Biochemist: Which surface of the target, a nucleoside deaminase from Bacteroidota, does this minibinder cover?

The target sequence: MDRSALEQHETYMRICIDLAKMAKQRGDSPVGSIIVQNGSIIGKGIEGGKTHKDITFHAEIEAIREATRHLGKQDLSDCILYTTHEPCIMCSYMIRHTKFHSL

The starting binder: QLERIRRRGERRRLRRIRRFARRNGFEVLGAFSRIDPENPNNFLFVAPVRAKGGSVPIAVGRLEEVTPETLLNQ

Computed backbone of the complex, before any changes:
Amino acid sequence: MDRSALEQHETYMRICIDLAKMAKQRGDSPVGSIIVQNGSIIGKGIEGGKTHKDITFHAEIEAIREATRHLGKQDLSDCILYTTHEPCIMCSYMIRHTKFHSL
Amino acid sequence: QLERIRRRGERRRLRRIRRFARRNGFEVLGAFSRIDPENPNNFLFVAPVRAKGGSVPIAVGRLEEVTPETLLNQ
């Protein structure tokens, strides 16, 4: 991976880390995620399971929900998901499922 | 010596990401790490992954504080 791609990844990952800090400050696990399309952030997620009393309120899922609402479609094949933690099994399934729906 | 520390940290995080990938049907596309030269207490790790047969790439990253004590406990 060249230097330009690494700098881009670092920029987006630092945004995710800031979102993770926001989650921690409000009492949730420190996880933050974003989805980027063509250099634009189209979805952001802050871990919120405790804040919203919803065990499915994971940063990755919230970012995907925002991005799919923004695009009006479930296909994210031209996007990149950035996240501060390896997705859990629930989030991993949803990530893989969005590829499945791009038939 | 910073380079040796960086390589050890990268290997540890890569093992974690590879375990995640095996468990969840992803493939690891690479791993990149750096110690921030302007803030040498920060170790950034990024590993692009992709679901097998999928098109949604993921970049998983961590920012860790790097100290001699932290590294000796790895």

Structural biologist: It covers the target's first helix, the strand from Ile80 to Thr83, the loop carrying Glu86 and the helix bearing Arg96. The binder's third strand pairs with that target strand. Every structure and change in binding here is computed, not measured.

Biochemist: Hypothetically, would F20E, F26I, D36N and L44M make predicted binding worse or better?

Structural biologist: Much worse, by prediction, with no reliable pose. Binder Phe20 lies against target Glu86 and Pro87, so a glutamate there could be repelled. Asn36 also cannot keep aspartate's salt bridge to target Arg14.

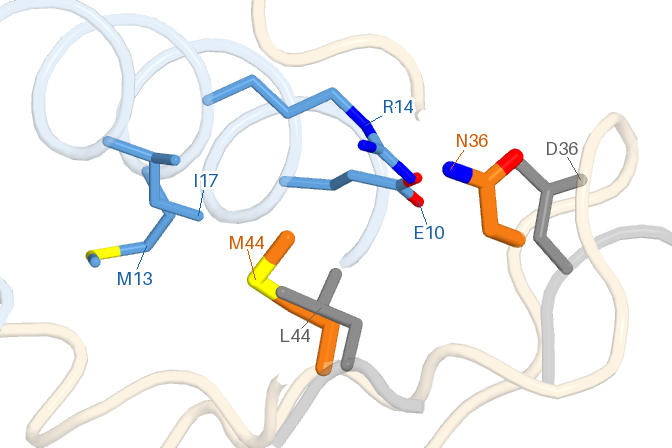
L44M and D36N, overlaid on the earlier pose near target Glu10 and Arg14, with old side chains gray, new ones orange and target residues blue. In every panel, a dashed line is a polar contact in that particular model; the text counts only contacts that most of the models share.

Biochemist: Suppose I17N, F20V, G54A and A59I are introduced. What happens?

Structural biologist: Binding is predicted to weaken sharply, and the binder cannot be placed confidently. Its Ile17 and Phe20 both rest on target Glu86, and smaller replacements may leave that patch poorly covered.

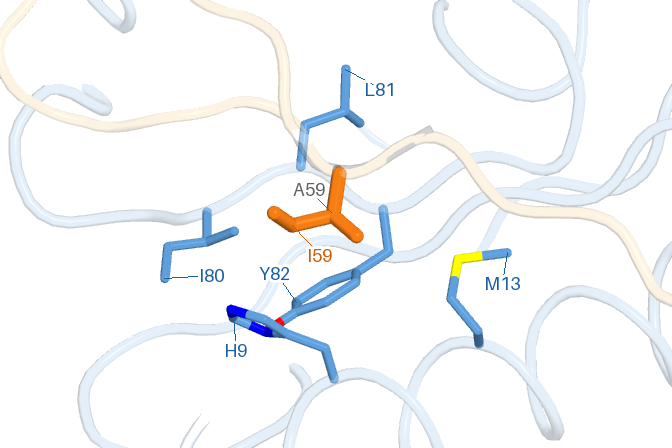
A59I beside target His9, Met13 and Tyr82.

Biochemist: Are P37S, V46L and V56A likely to hurt the interaction?

Structural biologist: Yes, they are predicted to hurt it badly. Binder Val46 contacts target Met13, Val56 contacts target Leu76, and Pro37 has no lasting partner. Without a dependable pose for the variant, the cause is unclear.

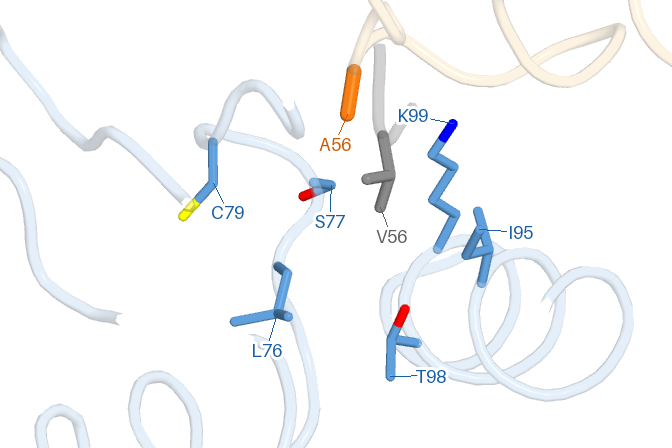
V56A near target Leu76 and Ser77.

Biochemist: Relative to the current lead, would I17L, G54S and P57E be expected to raise or lower binding?

Structural biologist: Neither; predicted binding hardly moves, so the starting design stays. Binder Leu17 only grazes target Glu86, and Glu57 loses proline's backbone hydrogen bond to target Leu81. New packing of binder Ile58 on target Pro87 may compensate.

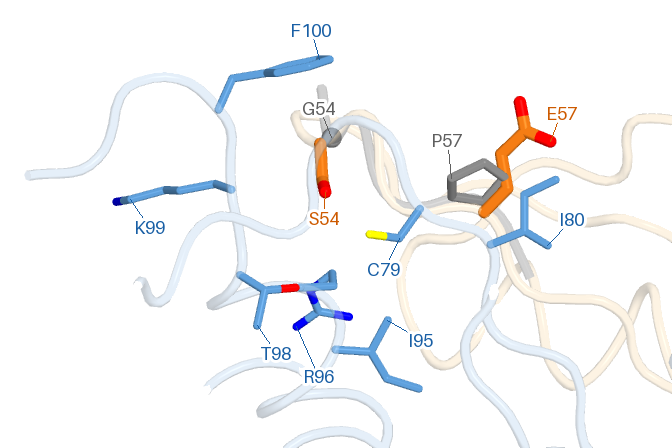
P57E and G54S near target Ile80, Arg96 and Phe100.

Biochemist: How do F20I, F32H, G54D and I58Y alter the interaction?

Structural biologist: It is greatly diminished in the prediction, which settles on no pose. Binder Ile58 nestles against target Leu81 and Ile95, where tyrosine may be too bulky, and His32 offers target Leu6 a more polar partner than phenylalanine.

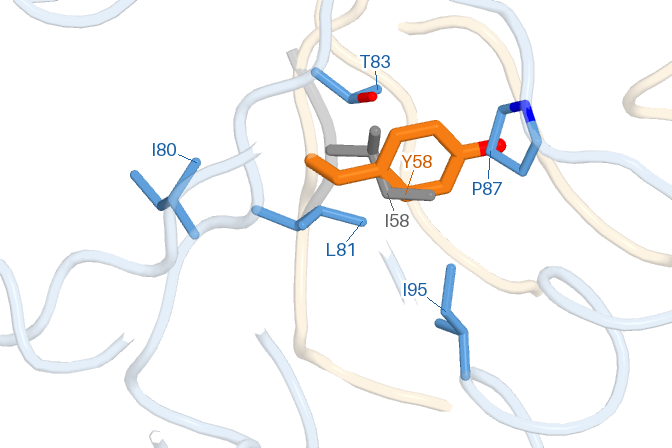
I58Y beside target Leu81 and Ile95.

Biochemist: Would V56I, P57W, I58Y and R62K be expected to make it a worse binder or a better one?

Structural biologist: Far worse, as modelled, with no trustworthy placement. Three consecutive binder residues grow where it meets target Leu76, Ile80 and Leu81, possibly obstructing strand pairing. Lysine keeps the charge with which binder Arg62 engages target Glu86.

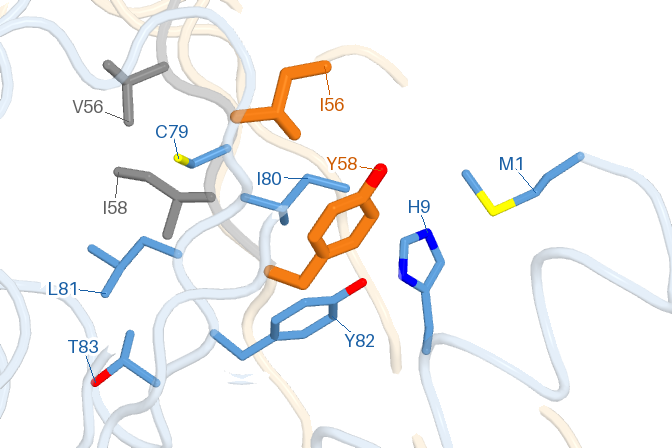
I58Y and V56I, overlaid on the earlier pose near target Ile80, Leu81 and Tyr82.

Biochemist: Suppose the binder carries F26Y, L44A, A51S and R62D. What becomes of binding?

Structural biologist: It is expected to fall steeply, and the pose becomes uncertain. Asp62 replaces a salt bridge to target Glu86 with a like charge, Ala44 shortens a side chain resting on target Glu10, and Tyr26 brings a hydroxyl toward target Ile95. Any could contribute.

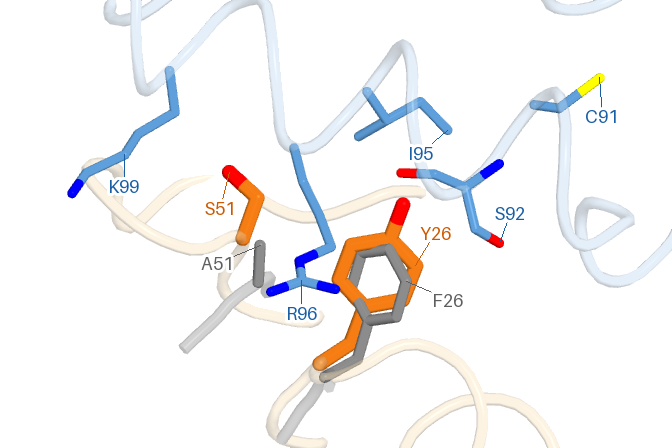
F26Y and A51S, overlaid on the earlier pose near target Ser92, Ile95 and Arg96.

Biochemist: Are F20G, N24S, I58M and G61P likely to hurt?

Structural biologist: Yes, severely, by prediction; no convincing complex emerges. Binder Gly61 makes a backbone hydrogen bond with target Thr83, and proline, lacking an amide hydrogen, suits strand pairing poorly. Gly20 also removes the ring covering target Pro87.

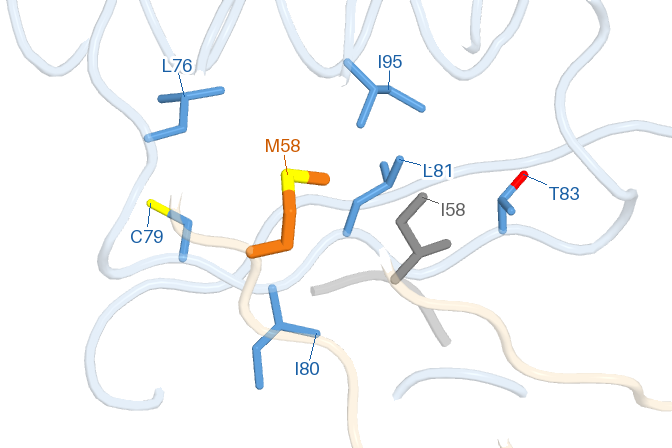
I58M near target Leu81 and Ile95.

Biochemist: Would V46L, V56A, A59L and L63M be expected to raise or lower binding?

Structural biologist: Raise it, most likely, and this becomes the current lead. Binder Leu59 keeps its backbone bonds to target Leu81 and Thr83 and now reaches His9 as well as Tyr82. Leu46 spans target Glu10 and Met13, Ala56 shifts to Ser77, and Met63 stays on target Ile17. The longer leucines plausibly fill space against the helix, although binder Pro57 loses its backbone bond. V46L and V56A also appear in the unfavorable third step, so their company seems to matter.

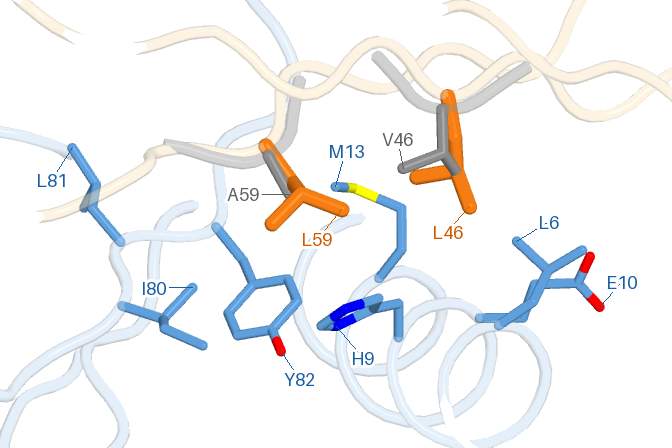
A59L and V46L beside target His9, Glu10, Met13 and Tyr82.

Biochemist: What do F26M, F32I, R34Q and V60R do to the interaction?

Structural biologist: It is heavily diminished in the model, with no credible pose. The binder loses rings that cover target Ile95 and Leu6, plus Arg34's salt bridge to target Glu10. Arginine may also be too long for binder Val60's place against target His85 and Glu86.

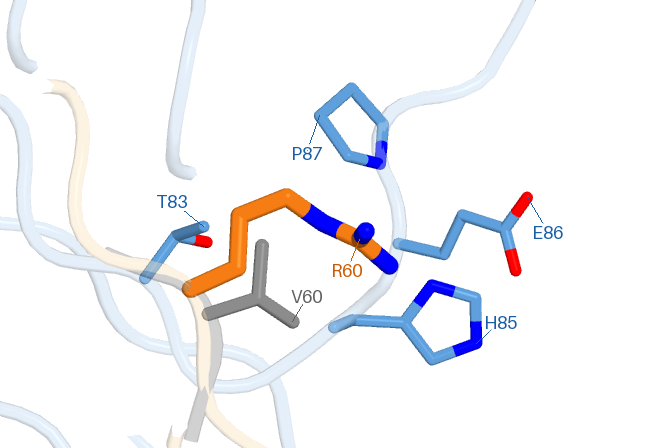
V60R near target His85 and Glu86.

Biochemist: Hypothetically, would R13Y, A51P and G54S make predicted binding worse or better?

Structural biologist: Better, by prediction, and all three carry forward. Binder Ser54 sits against target Phe100, whereas glycine only brushed Lys99, and Leu46 gains contact with target His9. Pro51 stays on target Arg96 and may stiffen the binder's loop. Tyr13 gives up a salt bridge to target Glu86, so that bridge appears dispensable.

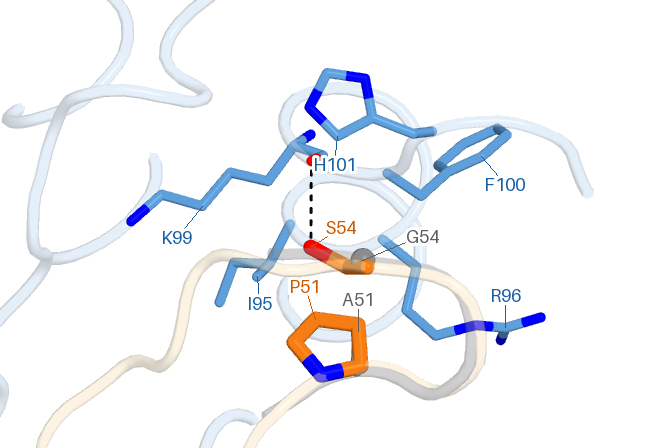
A51P and G54S near target Arg96 and Phe100.

Biochemist: Suppose R34H, S54I and M63L come next. What happens?

Structural biologist: Computed binding weakens a great deal. Binder His34 hydrogen-bonds to target Glu10 but lacks arginine's salt bridge, and both it and Phe32 lose target Leu6. Ile54 leaves target Phe100 for Arg96 and Lys99, while Leu63 scarcely reaches target Ile17. The grip on the first helix seems to loosen.

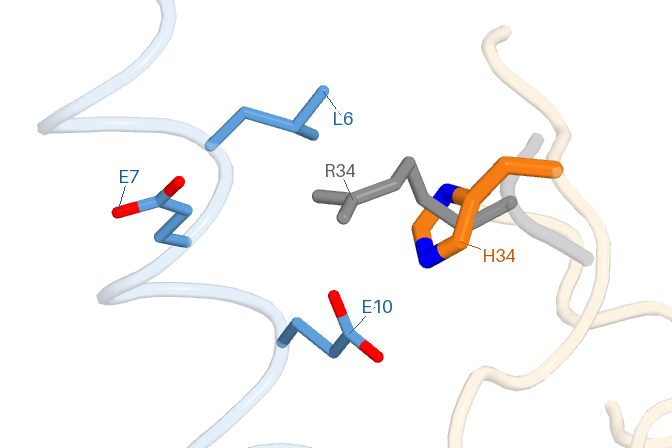
R34H near target Leu6 and Glu10.

Biochemist: Are L46Y, S54Y, S55T and A56F likely to hurt the interaction?

Structural biologist: Yes, they are expected to hurt it greatly. Binder Tyr46 loses leucine's contact with target His9, and binder Ile17 comes off target Glu86. Yet Tyr54 adds a hydrogen bond to target Arg96's backbone, and binder Glu38 gains a salt bridge to target Arg14. The contacts don't explain so large a drop, though three new rings might strain the fit.

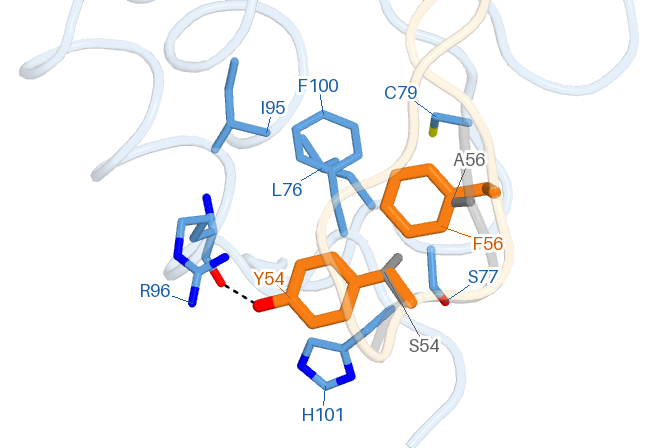
A56F and S54Y near target Ser77, Arg96 and Phe100.

Biochemist: Relative to the current lead, would L29K, G30D, P57E and M63V be predicted to raise or lower binding?

Structural biologist: Raise it, most likely, giving a new lead. Binder Pro57 only skims the target's strand, but Glu57 forms a backbone hydrogen bond with target His101 and lies against Leu103. Binder Ile58 gains target Phe100, and Asn24 a hydrogen bond with Arg96. Val63 keeps target Ile17, while Lys29 and Asp30 make no steady contact. P57E is also part of the neutral fourth step, so any benefit may depend on its neighbors.

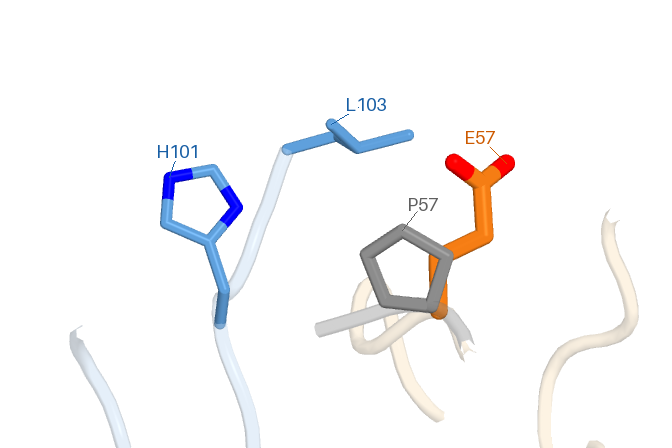
P57E beside target His101 and Leu103.

Biochemist: How do R16Y, F32W, R34N and L46H alter the interaction?

Structural biologist: It is strongly diminished in the prediction. Binder Tyr16 and Asn34 forfeit salt bridges to target Glu86 and Glu10, and hydrogen bonds from Tyr16 and Trp32 apparently cannot compensate. His46 loses target His9, and binder Asn24 and Phe26 lose packing on the helix from Ser92 to Arg96.

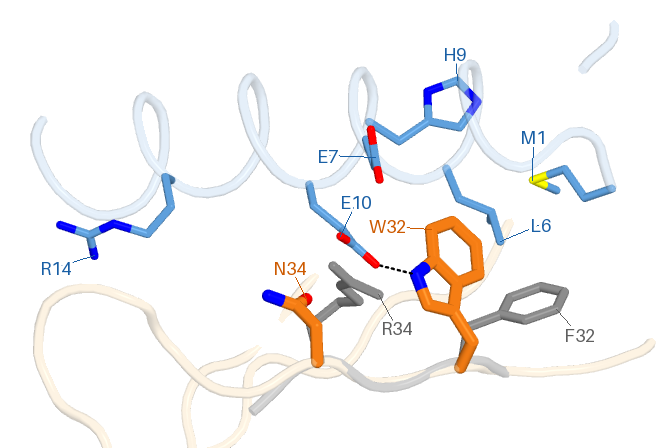
F32W and R34N near target Leu6, His9 and Glu10.

Biochemist: Would G25R, R50W, A56V and E57Q make predicted binding worse or better?

Structural biologist: Worse, as modelled, so the current lead stands. Binder Arg25 gains a backbone hydrogen bond but puts positive charge beside target Arg96, and Phe26 loses its packing there. Val56 adds target Lys99, but Gln57 loses the backbone bond to His101 and the packing on Leu103. Repulsion and a shifted loop are plausible causes.

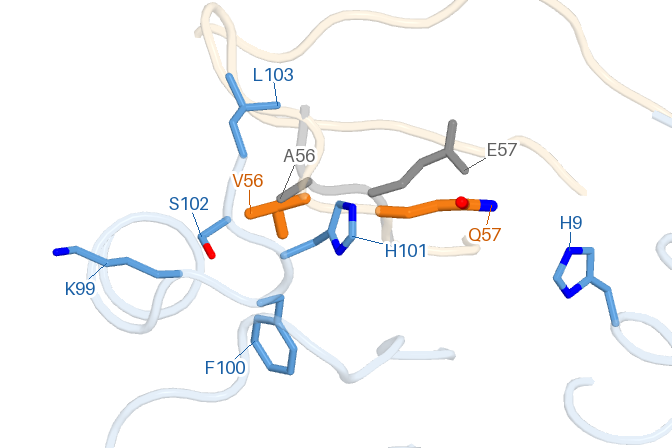
A56V and E57Q near target Phe100, His101 and Leu103.

Biochemist: Which design is best overall?

Structural biologist: The one carrying R13Y, L29K, G30D, V46L, A51P, G54S, V56A, P57E, A59L and L63V. Its predicted binding is far better than the start's, and its interface is confidently modelled.

The final binder: QLERIRRRGERRYLRRIRRFARRNGFEVKDAFSRIDPENPNNFLFLAPVRPKGSSAEILVGRVEEVTPETLLNQ

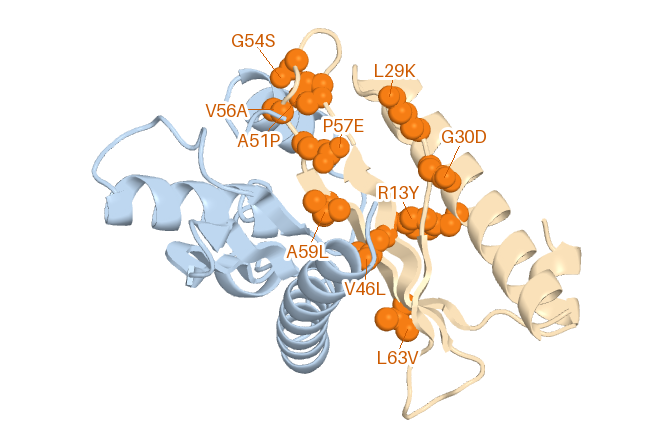
The whole final complex, with the target pale blue, the binder pale orange and side chains that differ from the start as orange spheres.

Biochemist: What does this target want from a binder?

Structural biologist: Since the changes come in groups, individual preferences are inferences. The predictions favor a binder strand paired with target Leu81 and Thr83, with Ile58 against target Ile95, Val60 by His85 and glycine at 61. Leucines at binder positions 46 and 59 suit the patch around target His9, Met13 and Tyr82. Phenylalanines at 20, 26 and 32 cover target Pro87, Ile95 and Leu6, and arginines at 16 and 34 pair with target Glu86 and Glu10. In the binder's loop, the predictions favor small residues at 54 and 56 and a backbone bond from Glu57 to target His101.

They disfavor designs that drop those rings or arginines, put acid beside target Glu86 or positive charge beside Arg96, place proline at binder position 61, or crowd positions 54 to 58 with aromatic side chains.